Reading the interface between a nanobody and a Kangiella Roadblock domain

The surface this nanobody covers combines the target's N-terminus and first helix with a nearby stretch of β-strand, where hydrophobic side chains and exposed backbone lie among charged residues. The target is a Roadblock/LAMTOR2 domain-containing protein from Kangiella. All structures and binding effects described here are computed, and none has been measured.

Target sequence: MNKQHLENTFDVFINKYFDLEMISLCTADGFGILHKSKGKSDVELDRLSAITSSLVSLGDASSNQVIGGALNSTIVETDNGNLLIKKITMADKPLVLSIVTSKKMLLGEANYLIGQCEKRLSASF

Starting nanobody: QVQLQESGGGLVQPGGSLRLSCAASGRTPSPYGRSWFRQAPGKEREFVAVALWTPDLEFYADSVQGRFTVSRDDAKNTVYLQMNSLKPEDTAVYYCAIARGHILGKPPGYWGQGTQVTVSA

Predicted structure:
């Protein structure tokens, strides 16, 4: 996988969308690959990778036990913004893409945005 | 305390190949990844490749994509860099390193002493 393509993709999105506060890529185990943010510290970003792993694990368990399907995404909507976590495939590898948005971005916009980010990441050859 | 030892550097003609090795000994730190960096004369040390702990997950710099392959042998606690189609601009000291935190955005925490690779006609 290409490092500069990943970095350039994240830079394009974080700079284009005012209400996009953070983009993160990590392994399903919670190990961070790349984080880009507007003002969050590296400690906060590393903490998010661990939290993301926990949310995906619980989401998988809930999906399998309650609904009968594989988890695609998890959404945490709050009074101050949204955290969206999406399981993706990049070069045939399972990864986890996450975004944090401000309250001003509607959930539908945020969900579309994370899908567009995944599409651009996967288009690199 | 981890110790990293590179080997396999040398002089090679353009278009040639080399395989670098990096053995780790001592207390093995976080399972984030094993990486290669290089430093050409008068330049800053630059990222080359990383093999993540997750199997078959590797990242490469633009300049080496398709020519270099990073791999690891966990039983030997060793990472490799297979360098093919070598060019004069690949001339550098190659360092192995152990990455921590988010791997592509942070400098590594542990470095080897480096091995010289020279690509010259």
């Amino acid at each position: 996988m290409n490092k500069q393509h990943l970095e350039n993709t994240f830079d394009v999105f974080i700079n284009k969308y005012f209400d996009l506060e953070m983009i993160s890529l990590c392994t399903a185990d919670g190990f961070g690959i790349l984080h880009k943010s507007k003002g969050k510290s590296d400690v906060e970003l590393d903490r998010l990778s661990a939290i993301t792993s926990s949310l995906v694990s619980l989401g998988d368990a809930s999906s399998n036990q309650v609904i009968g399907g594989a988890l695609n995404s998890t959404i945490v909507e709050t009074d101050n913004g949204n955290l969206l976590i999406k399981k993706i495939t990049m070069a045939d590898k399972p990864l986890v893409l996450s975004i944090v948005t401000s309250k001003k971005m509607l959930l539908g916009e945020a969900n579309y945005l994370i899908g567009q980010c995944e599409k651009r990441l996967s288009a690199s050859f | 305390q981890v110790q990293l030892q590179e080997s396999g550097g040398g002089l090679v003609q353009p278009g040639g190949s080399l395989r670098l090795s990096c053995a780790a000994s001592g207390r093995t730190p976080s399972p984030y990844g094993r990486s290669w960096f290089r430093q050409a004369p008068g330049k800053e040390r630059e990222f080359v490749a990383v093999a993540l702990w997750t199997p078959d997950l590797e990242f490469y710099a633009d300049s080496v994509q398709g020519r270099f392959t990073v791999s690891r042998d966990d039983a030997k606690n060793t990472v490799y860099l297979q360098m093919n189609s070598l060019k004069p601009e690949d001339t550098a000291v190659y360092y192995c390193a152990i990455a921590r935190g988010h791997i592509l955005g942070k400098p590594p925490g542990y470095w080897g002493q480096g091995t010289q690779v020279t690509v010259s006609a």

Numbering runs sequentially along each chain rather than following an antibody scheme. Each step edits the nanobody and is compared with the parent, the best design so far.

Step 1. In CDR2, the binder's Leu52 rests against the target's Ile33. What does Leu52→Phe do?

Prediction: Binding is essentially unchanged, and the parent stays. Phe52 meets the same Ile33, while the binder's Ile103 loses its backbone hydrogen bond to that residue. The larger ring appears to find nothing extra to cover.

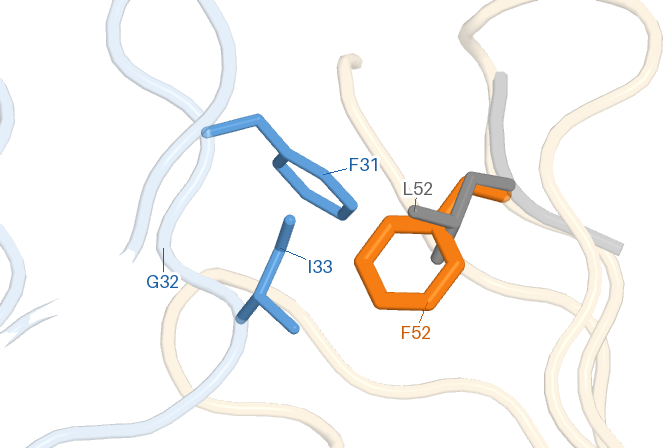
Leu52→Phe beside target Phe31, Gly32 and Ile33, with the old side chain gray, the new one orange and the target's residues blue. Throughout, dashed lines are the polar contacts of just the one model drawn; a bond that most other predictions lack is treated as absent in the text.

Step 2. The binder's Tyr32 (CDR1) touches target Phe31, and His102 (CDR3) touches target His35. In CDR2, Leu57 meets the target's Met1 and Lys93, and Phe59 its Met1, Leu6 and Ile33. How do Tyr32→Met, Leu57→Phe, Phe59→Asp and His102→Phe fare together?

Prediction: The variant underperforms badly in silico and is dropped. It cannot be placed reliably on the target. Putting a charged Asp59 among hydrophobic residues is a plausible cause, though no edit is isolated.

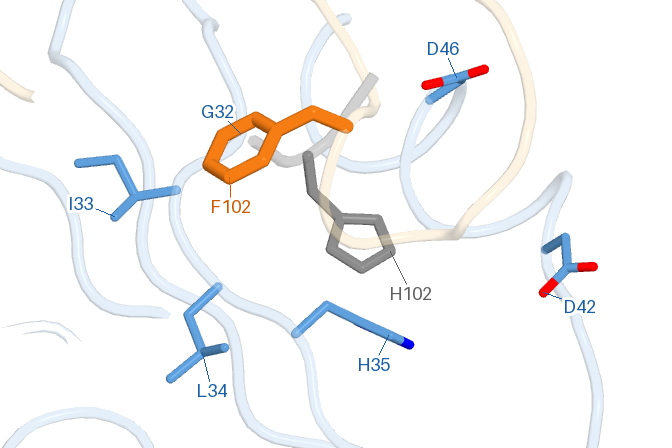
His102→Phe near target Ile33, His35 and Asp46.

Step 3. In CDR1, the binder's Pro31 has no consistent partner, while His102 lies against target His35. What follows from Pro31→Ile with His102→Thr?

Prediction: Affinity is expected to fall, so the parent stands. Ile31 reaches target Phe31, as does Thr102, which also hydrogen-bonds to the target's Gly32 backbone. The binder's Phe59 picks up target Lys3, but Tyr32 loses Phe31 and Ile103 loses its backbone bond to Ile33. The new contacts may simply displace more useful ones.

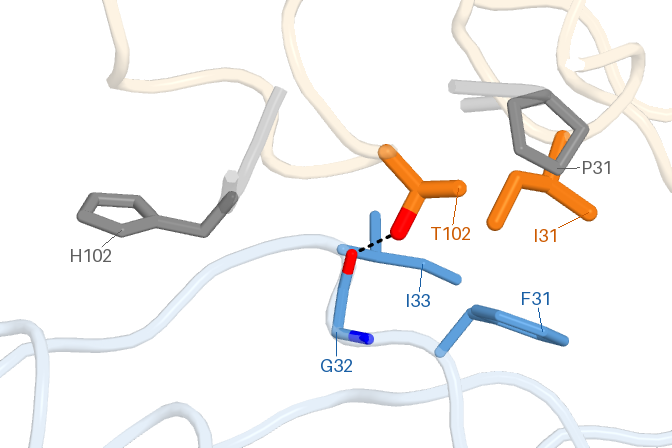
His102→Thr and Pro31→Ile near target Phe31, Gly32 and Ile33, with the old binder laid onto the new pose.

Step 4. The binder's Leu57 sits against target Met1 and Lys93, and Glu58 makes a backbone hydrogen bond with Met1. What happens with Leu57→Asn and Glu58→Ser?

Prediction: Computed binding drops sharply, and both edits are discarded. No dependable complex emerges. Serine can still offer a backbone bond, so suspicion falls more on Asn57, a polar replacement for a hydrophobic contact.

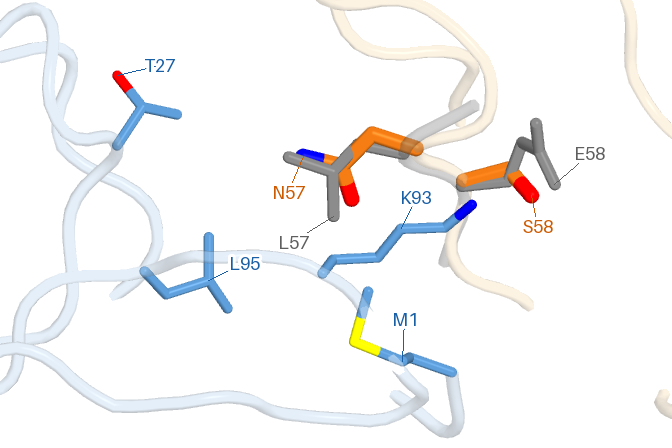
Leu57→Asn and Glu58→Ser near target Met1 and Lys93, with the variant laid onto the earlier design's pose.

Step 5. The binder's Leu57 and Phe59 flank target Met1. In CDR3, Gly101 grazes target Gly32 and Asp46, while Leu104 contacts target Lys3 and Ile33 and bonds to the Ile33 backbone. What of Leu57→Tyr, Phe59→Leu, Gly101→Ser and Leu104→Ile?

Prediction: This set is expected to reduce affinity greatly and is left behind. Its position on the target is uncertain. The edits mostly preserve hydrophobic character, which hints that shape matters too.

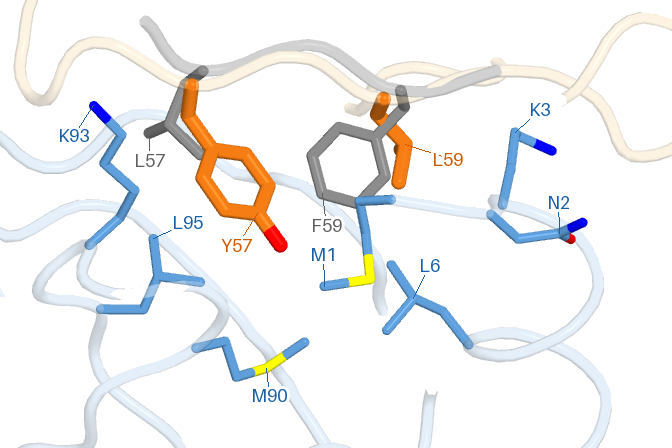
Phe59→Leu and Leu57→Tyr near target Met1, Leu6 and Lys93.

Step 6. The binder's Tyr32 leans on target Phe31, and Leu104 on target Lys3 and Ile33. How does the pair Tyr32→Asn and Leu104→Ile compare?

Prediction: It underperforms the parent in silico and is not kept. Ile104 preserves leucine's contacts, backbone bond included, and the binder's Pro55 gains target Thr27, Lys93 and Pro94. Asn32, however, has no lasting partner, so lost cover over Phe31 is the likelier cost.

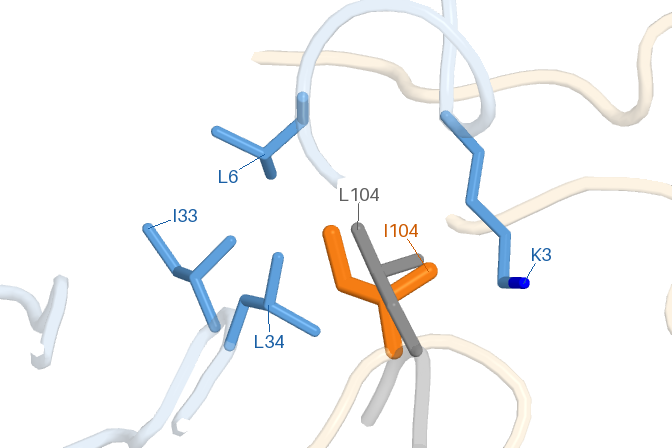
Leu104→Ile beside target Lys3, Leu6, Ile33 and Leu34.

Step 7. The binder's Leu57 contacts target Met1 and Lys93, while Gly101, His102 and Leu104 lie by target Gly32, His35 and Ile33, respectively. What comes of Leu57→Phe, Gly101→Tyr, His102→Thr and Leu104→Val?

Prediction: Modelled binding is much reduced, and the parent remains. With no trustworthy arrangement to inspect, the loss cannot be traced to any one edit.

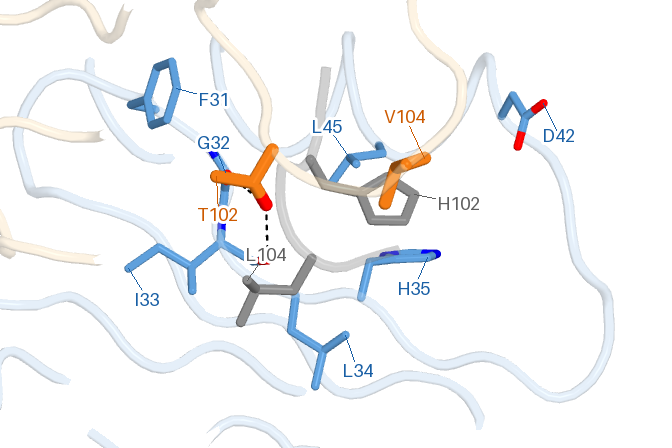
His102→Thr and Leu104→Val along target Phe31 to His35.

Step 8. The binder's Tyr32 has its ring against target Phe31. What does Tyr32→Arg bring?

Prediction: The variant outperforms in silico and becomes the parent. Arg32 keeps the Phe31 contact and adds a salt bridge to target Asp29. The binder's Leu52 also reaches Phe31, and Pro55 meets target Thr27 and Lys93. Arginine probably suits this spot because its long side chain can lie on the ring while its charged tip reaches the acid.

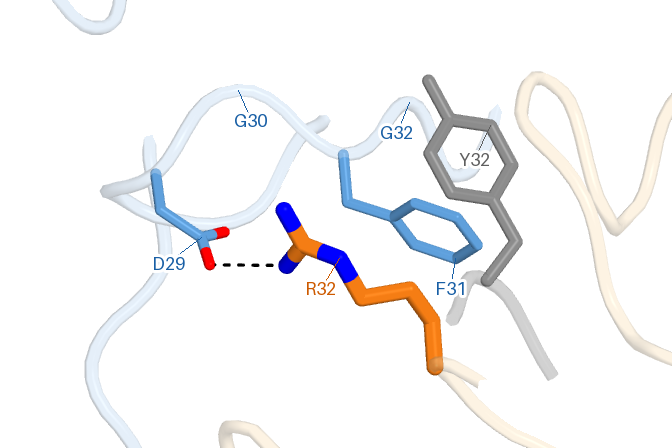
Tyr32→Arg beside target Asp29 and Phe31.

Step 9. In CDR2, the binder's Trp53 makes no regular contact, and Thr54 only brushes target Thr27. Do Trp53→Ala and Thr54→Ser matter?

Prediction: Binding is improved, and both edits are carried forward. Neither new residue gains a partner, but Arg32 now hydrogen-bonds to target Thr27, while His102 gives up a backbone bond to target Gly32. The effect seems indirect, perhaps because smaller side chains let the loops settle differently.

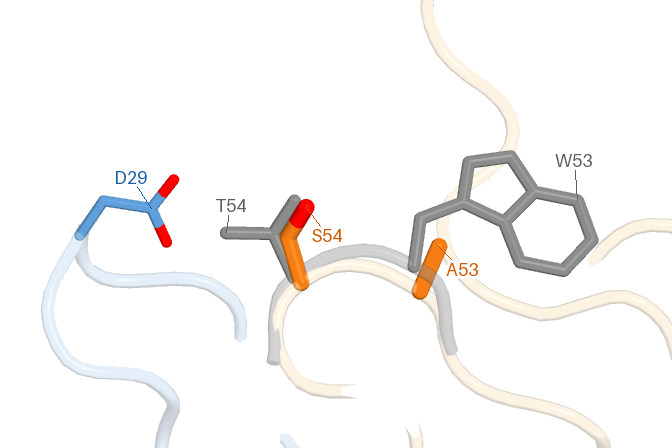
Thr54→Ser and Trp53→Ala, drawn with target Asp29.

Step 10. In this parent, the binder's Ile103 covers target Phe31 and Ile33 and bonds backbone to backbone with Gly32. Leu104 still meets target Lys3 and Ile33. How do Ile103→Val and Leu104→Gln perform?

Prediction: A large loss of affinity is expected, so neither is adopted. The variant has no well-defined placement. Valine only trims a hydrophobic side chain, making polar Gln104 beside Ile33 the stronger suspect.

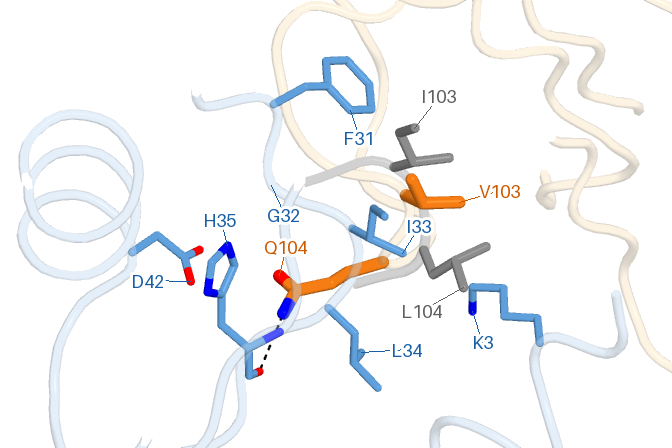
Leu104→Gln and Ile103→Val near target Lys3, Phe31 and Ile33.

Step 11. The binder's His102 now touches target Gly32, His35 and Leu45, with hydrogen bonds to His35 and Asp46. What is the effect of His102→Ile?

Prediction: Binding is about the same, and the parent is retained. Ile102 holds only the His35 contact, and Arg32 loses its bond to target Thr27. Histidine's hydrogen bonds may contribute little overall, since such bonds replace ones to water.

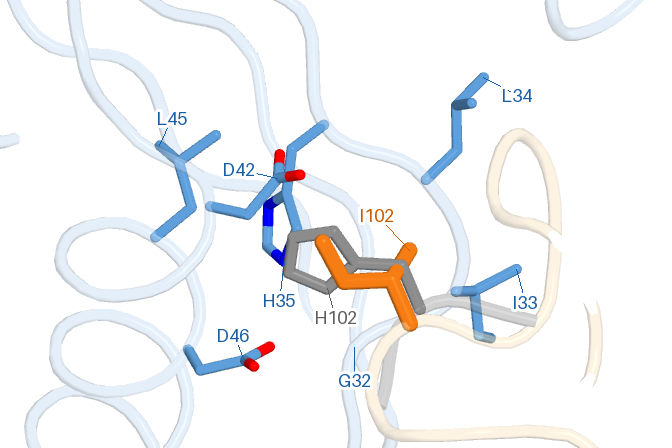
His102→Ile near target His35, Leu45 and Asp46.

Step 12. The binder's Arg32 engages target Thr27, Asp29 and Phe31, and Gly101 skims target Phe31 and Gly32. Leu104 lies on target Lys3 and Ile33, and Lys106 (CDR3) on target Asp42. What results from Arg32→Phe, Gly101→Tyr, Leu104→Glu and Lys106→His?

Prediction: The combination falls far below the parent in silico and is set aside. Tyr101 bonds to the Gly32 backbone and touches target Asp46, and the binder's Ala99 reaches Phe31. Glu104 forms a salt bridge with Lys3 but loses Ile33 and approaches the like-charged target Glu7. Phe32 hardly reaches Phe31, His106 has no stable partner, and His102 leaves target His35. The gains probably cannot repay the lost Asp29 and Ile33 interactions.

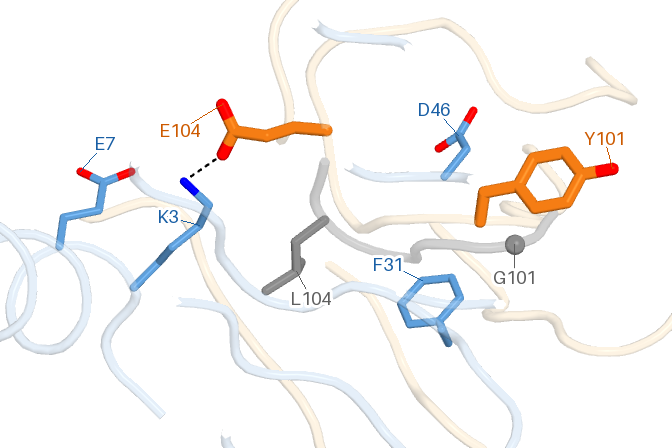
Leu104→Glu and Gly101→Tyr near target Lys3, Glu7, Phe31 and Asp46, with the old binder laid onto the new pose.

Step 13. The binder's Arg32 pairs with target Asp29, Leu52 and Ile103 both cover target Phe31 and Ile33, and Asp56 (CDR2) lightly touches target Lys93. Where do Arg32→Asn, Leu52→Gly, Asp56→Ala and Ile103→Val lead?

Prediction: Binding is greatly reduced, and the parent carries on. The modelled complex is too uncertain to read. Removing both the arginine's charge and the Leu52 side chain plausibly leaves too little holding the Phe31 region.

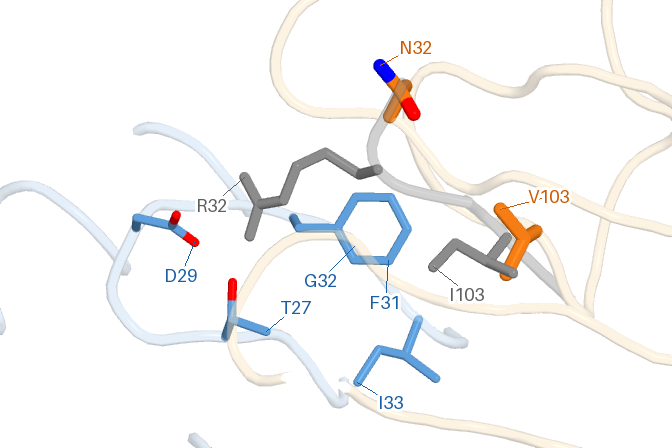
Ile103→Val and Arg32→Asn near target Asp29, Phe31 and Ile33.

Step 14. The binder's Phe59 nestles against target Met1 and Ile33, and Lys106 against target Asp42. What do Phe59→Tyr and Lys106→Arg do?

Prediction: The pair is expected to weaken binding severely and goes no further. No convincing placement is found. Tyrosine's hydroxyl may fit poorly in hydrophobic surroundings, although Arg106 cannot be excluded.

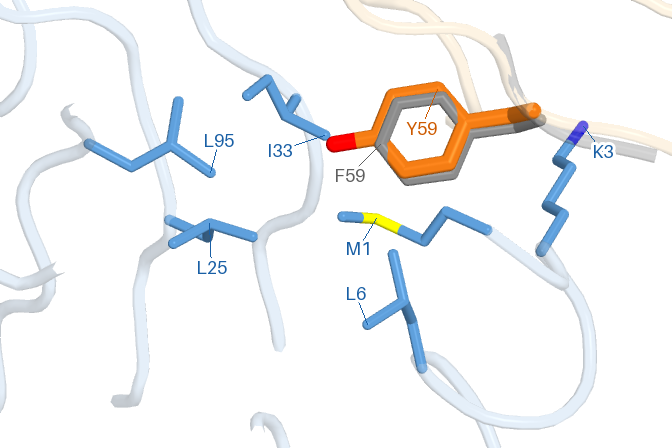
Phe59→Tyr among target Met1, Leu6, Leu25, Ile33 and Leu95.

Step 15. The binder's Asp56 makes only glancing contact with target Lys93. How does Asp56→Thr compare?

Prediction: Computed affinity stays roughly level, leaving the parent in place. Thr56 is just as marginal a partner for Lys93, and the binder's Pro55 loses target Leu95. The negative charge at this rim position seems dispensable.

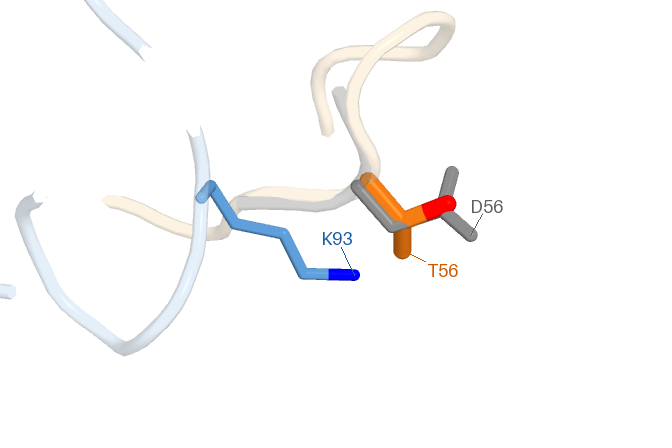
Asp56→Thr beside target Lys93.

Step 16. The binder's Leu52 and Ile103 share target Phe31 and Ile33, Glu58 bonds to the target's Met1 backbone, and His102 hydrogen-bonds to target His35 and Asp46. What happens with Leu52→Val, Glu58→Gln, His102→Thr and Ile103→Val?

Prediction: The set is expected to enhance affinity and becomes the parent. Thr102 lies along target Gly32, Ile33, Leu34 and His35, keeping a hydrogen bond to His35 but leaving Leu45 and Asp46. Val103 and Gln58 preserve their predecessors' contacts, and Val52 retains only Phe31. The binder's Leu104 gains Leu34, while Pro55 loses target Leu95. Smaller side chains may seat CDR3 more snugly on the strand. Yet Thr102 and Val103 also appear in poorer variants, so the credit belongs to the combination in this parent.

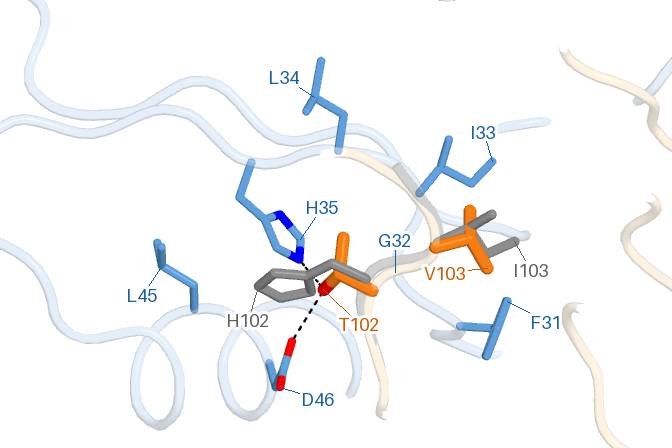
His102→Thr and Ile103→Val along target Phe31 to His35.

The best design is the one from step 16, and it far outperforms the starting nanobody in silico, with a confidently modelled interface. It carries Tyr32→Arg, Leu52→Val, Trp53→Ala, Thr54→Ser, Glu58→Gln, His102→Thr and Ile103→Val.

Final nanobody: QVQLQESGGGLVQPGGSLRLSCAASGRTPSPRGRSWFRQAPGKEREFVAVAVASPDLQFYADSVQGRFTVSRDDAKNTVYLQMNSLKPEDTAVYYCAIARGTVLGKPPGYWGQGTQVTVSA

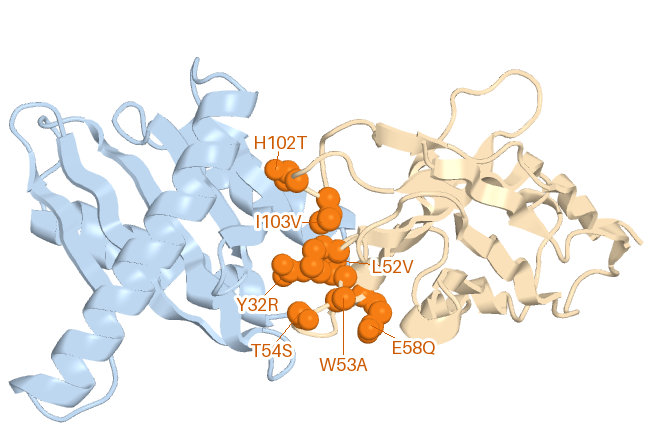
The whole final complex, with the target pale blue, the binder pale orange and the side chains that differ from the start as orange spheres.

What does this target want from a binder? The predictions favor hydrophobic cover over its Phe31 and Ile33, with backbone hydrogen bonds from binder positions 103 and 104 to its Gly32 and Ile33. Compact hydrophobic residues serve at binder positions 52 and 103, and leucine at 104. Position 102 accepts histidine, isoleucine or, in the right company, threonine. The clearest single gain is arginine at binder position 32, spanning the target's Phe31 and Asp29, and small residues at 53 and 54 are favored as a pair.

At the target's N-terminus, the predictions favor keeping the binder's Leu57 and Phe59 against Met1. Every variant that changes either fares far worse, though always with other edits present. Backbone bonds from binder positions 58 and 60 and the framework contacts of Phe47 and Asp62 complete the hold on target Met1 to Gln4. The changes to avoid, on this computed evidence, are polar or charged replacements for Leu57, Phe59 and Leu104, and a short side chain at position 32 that falls away from the target's Phe31.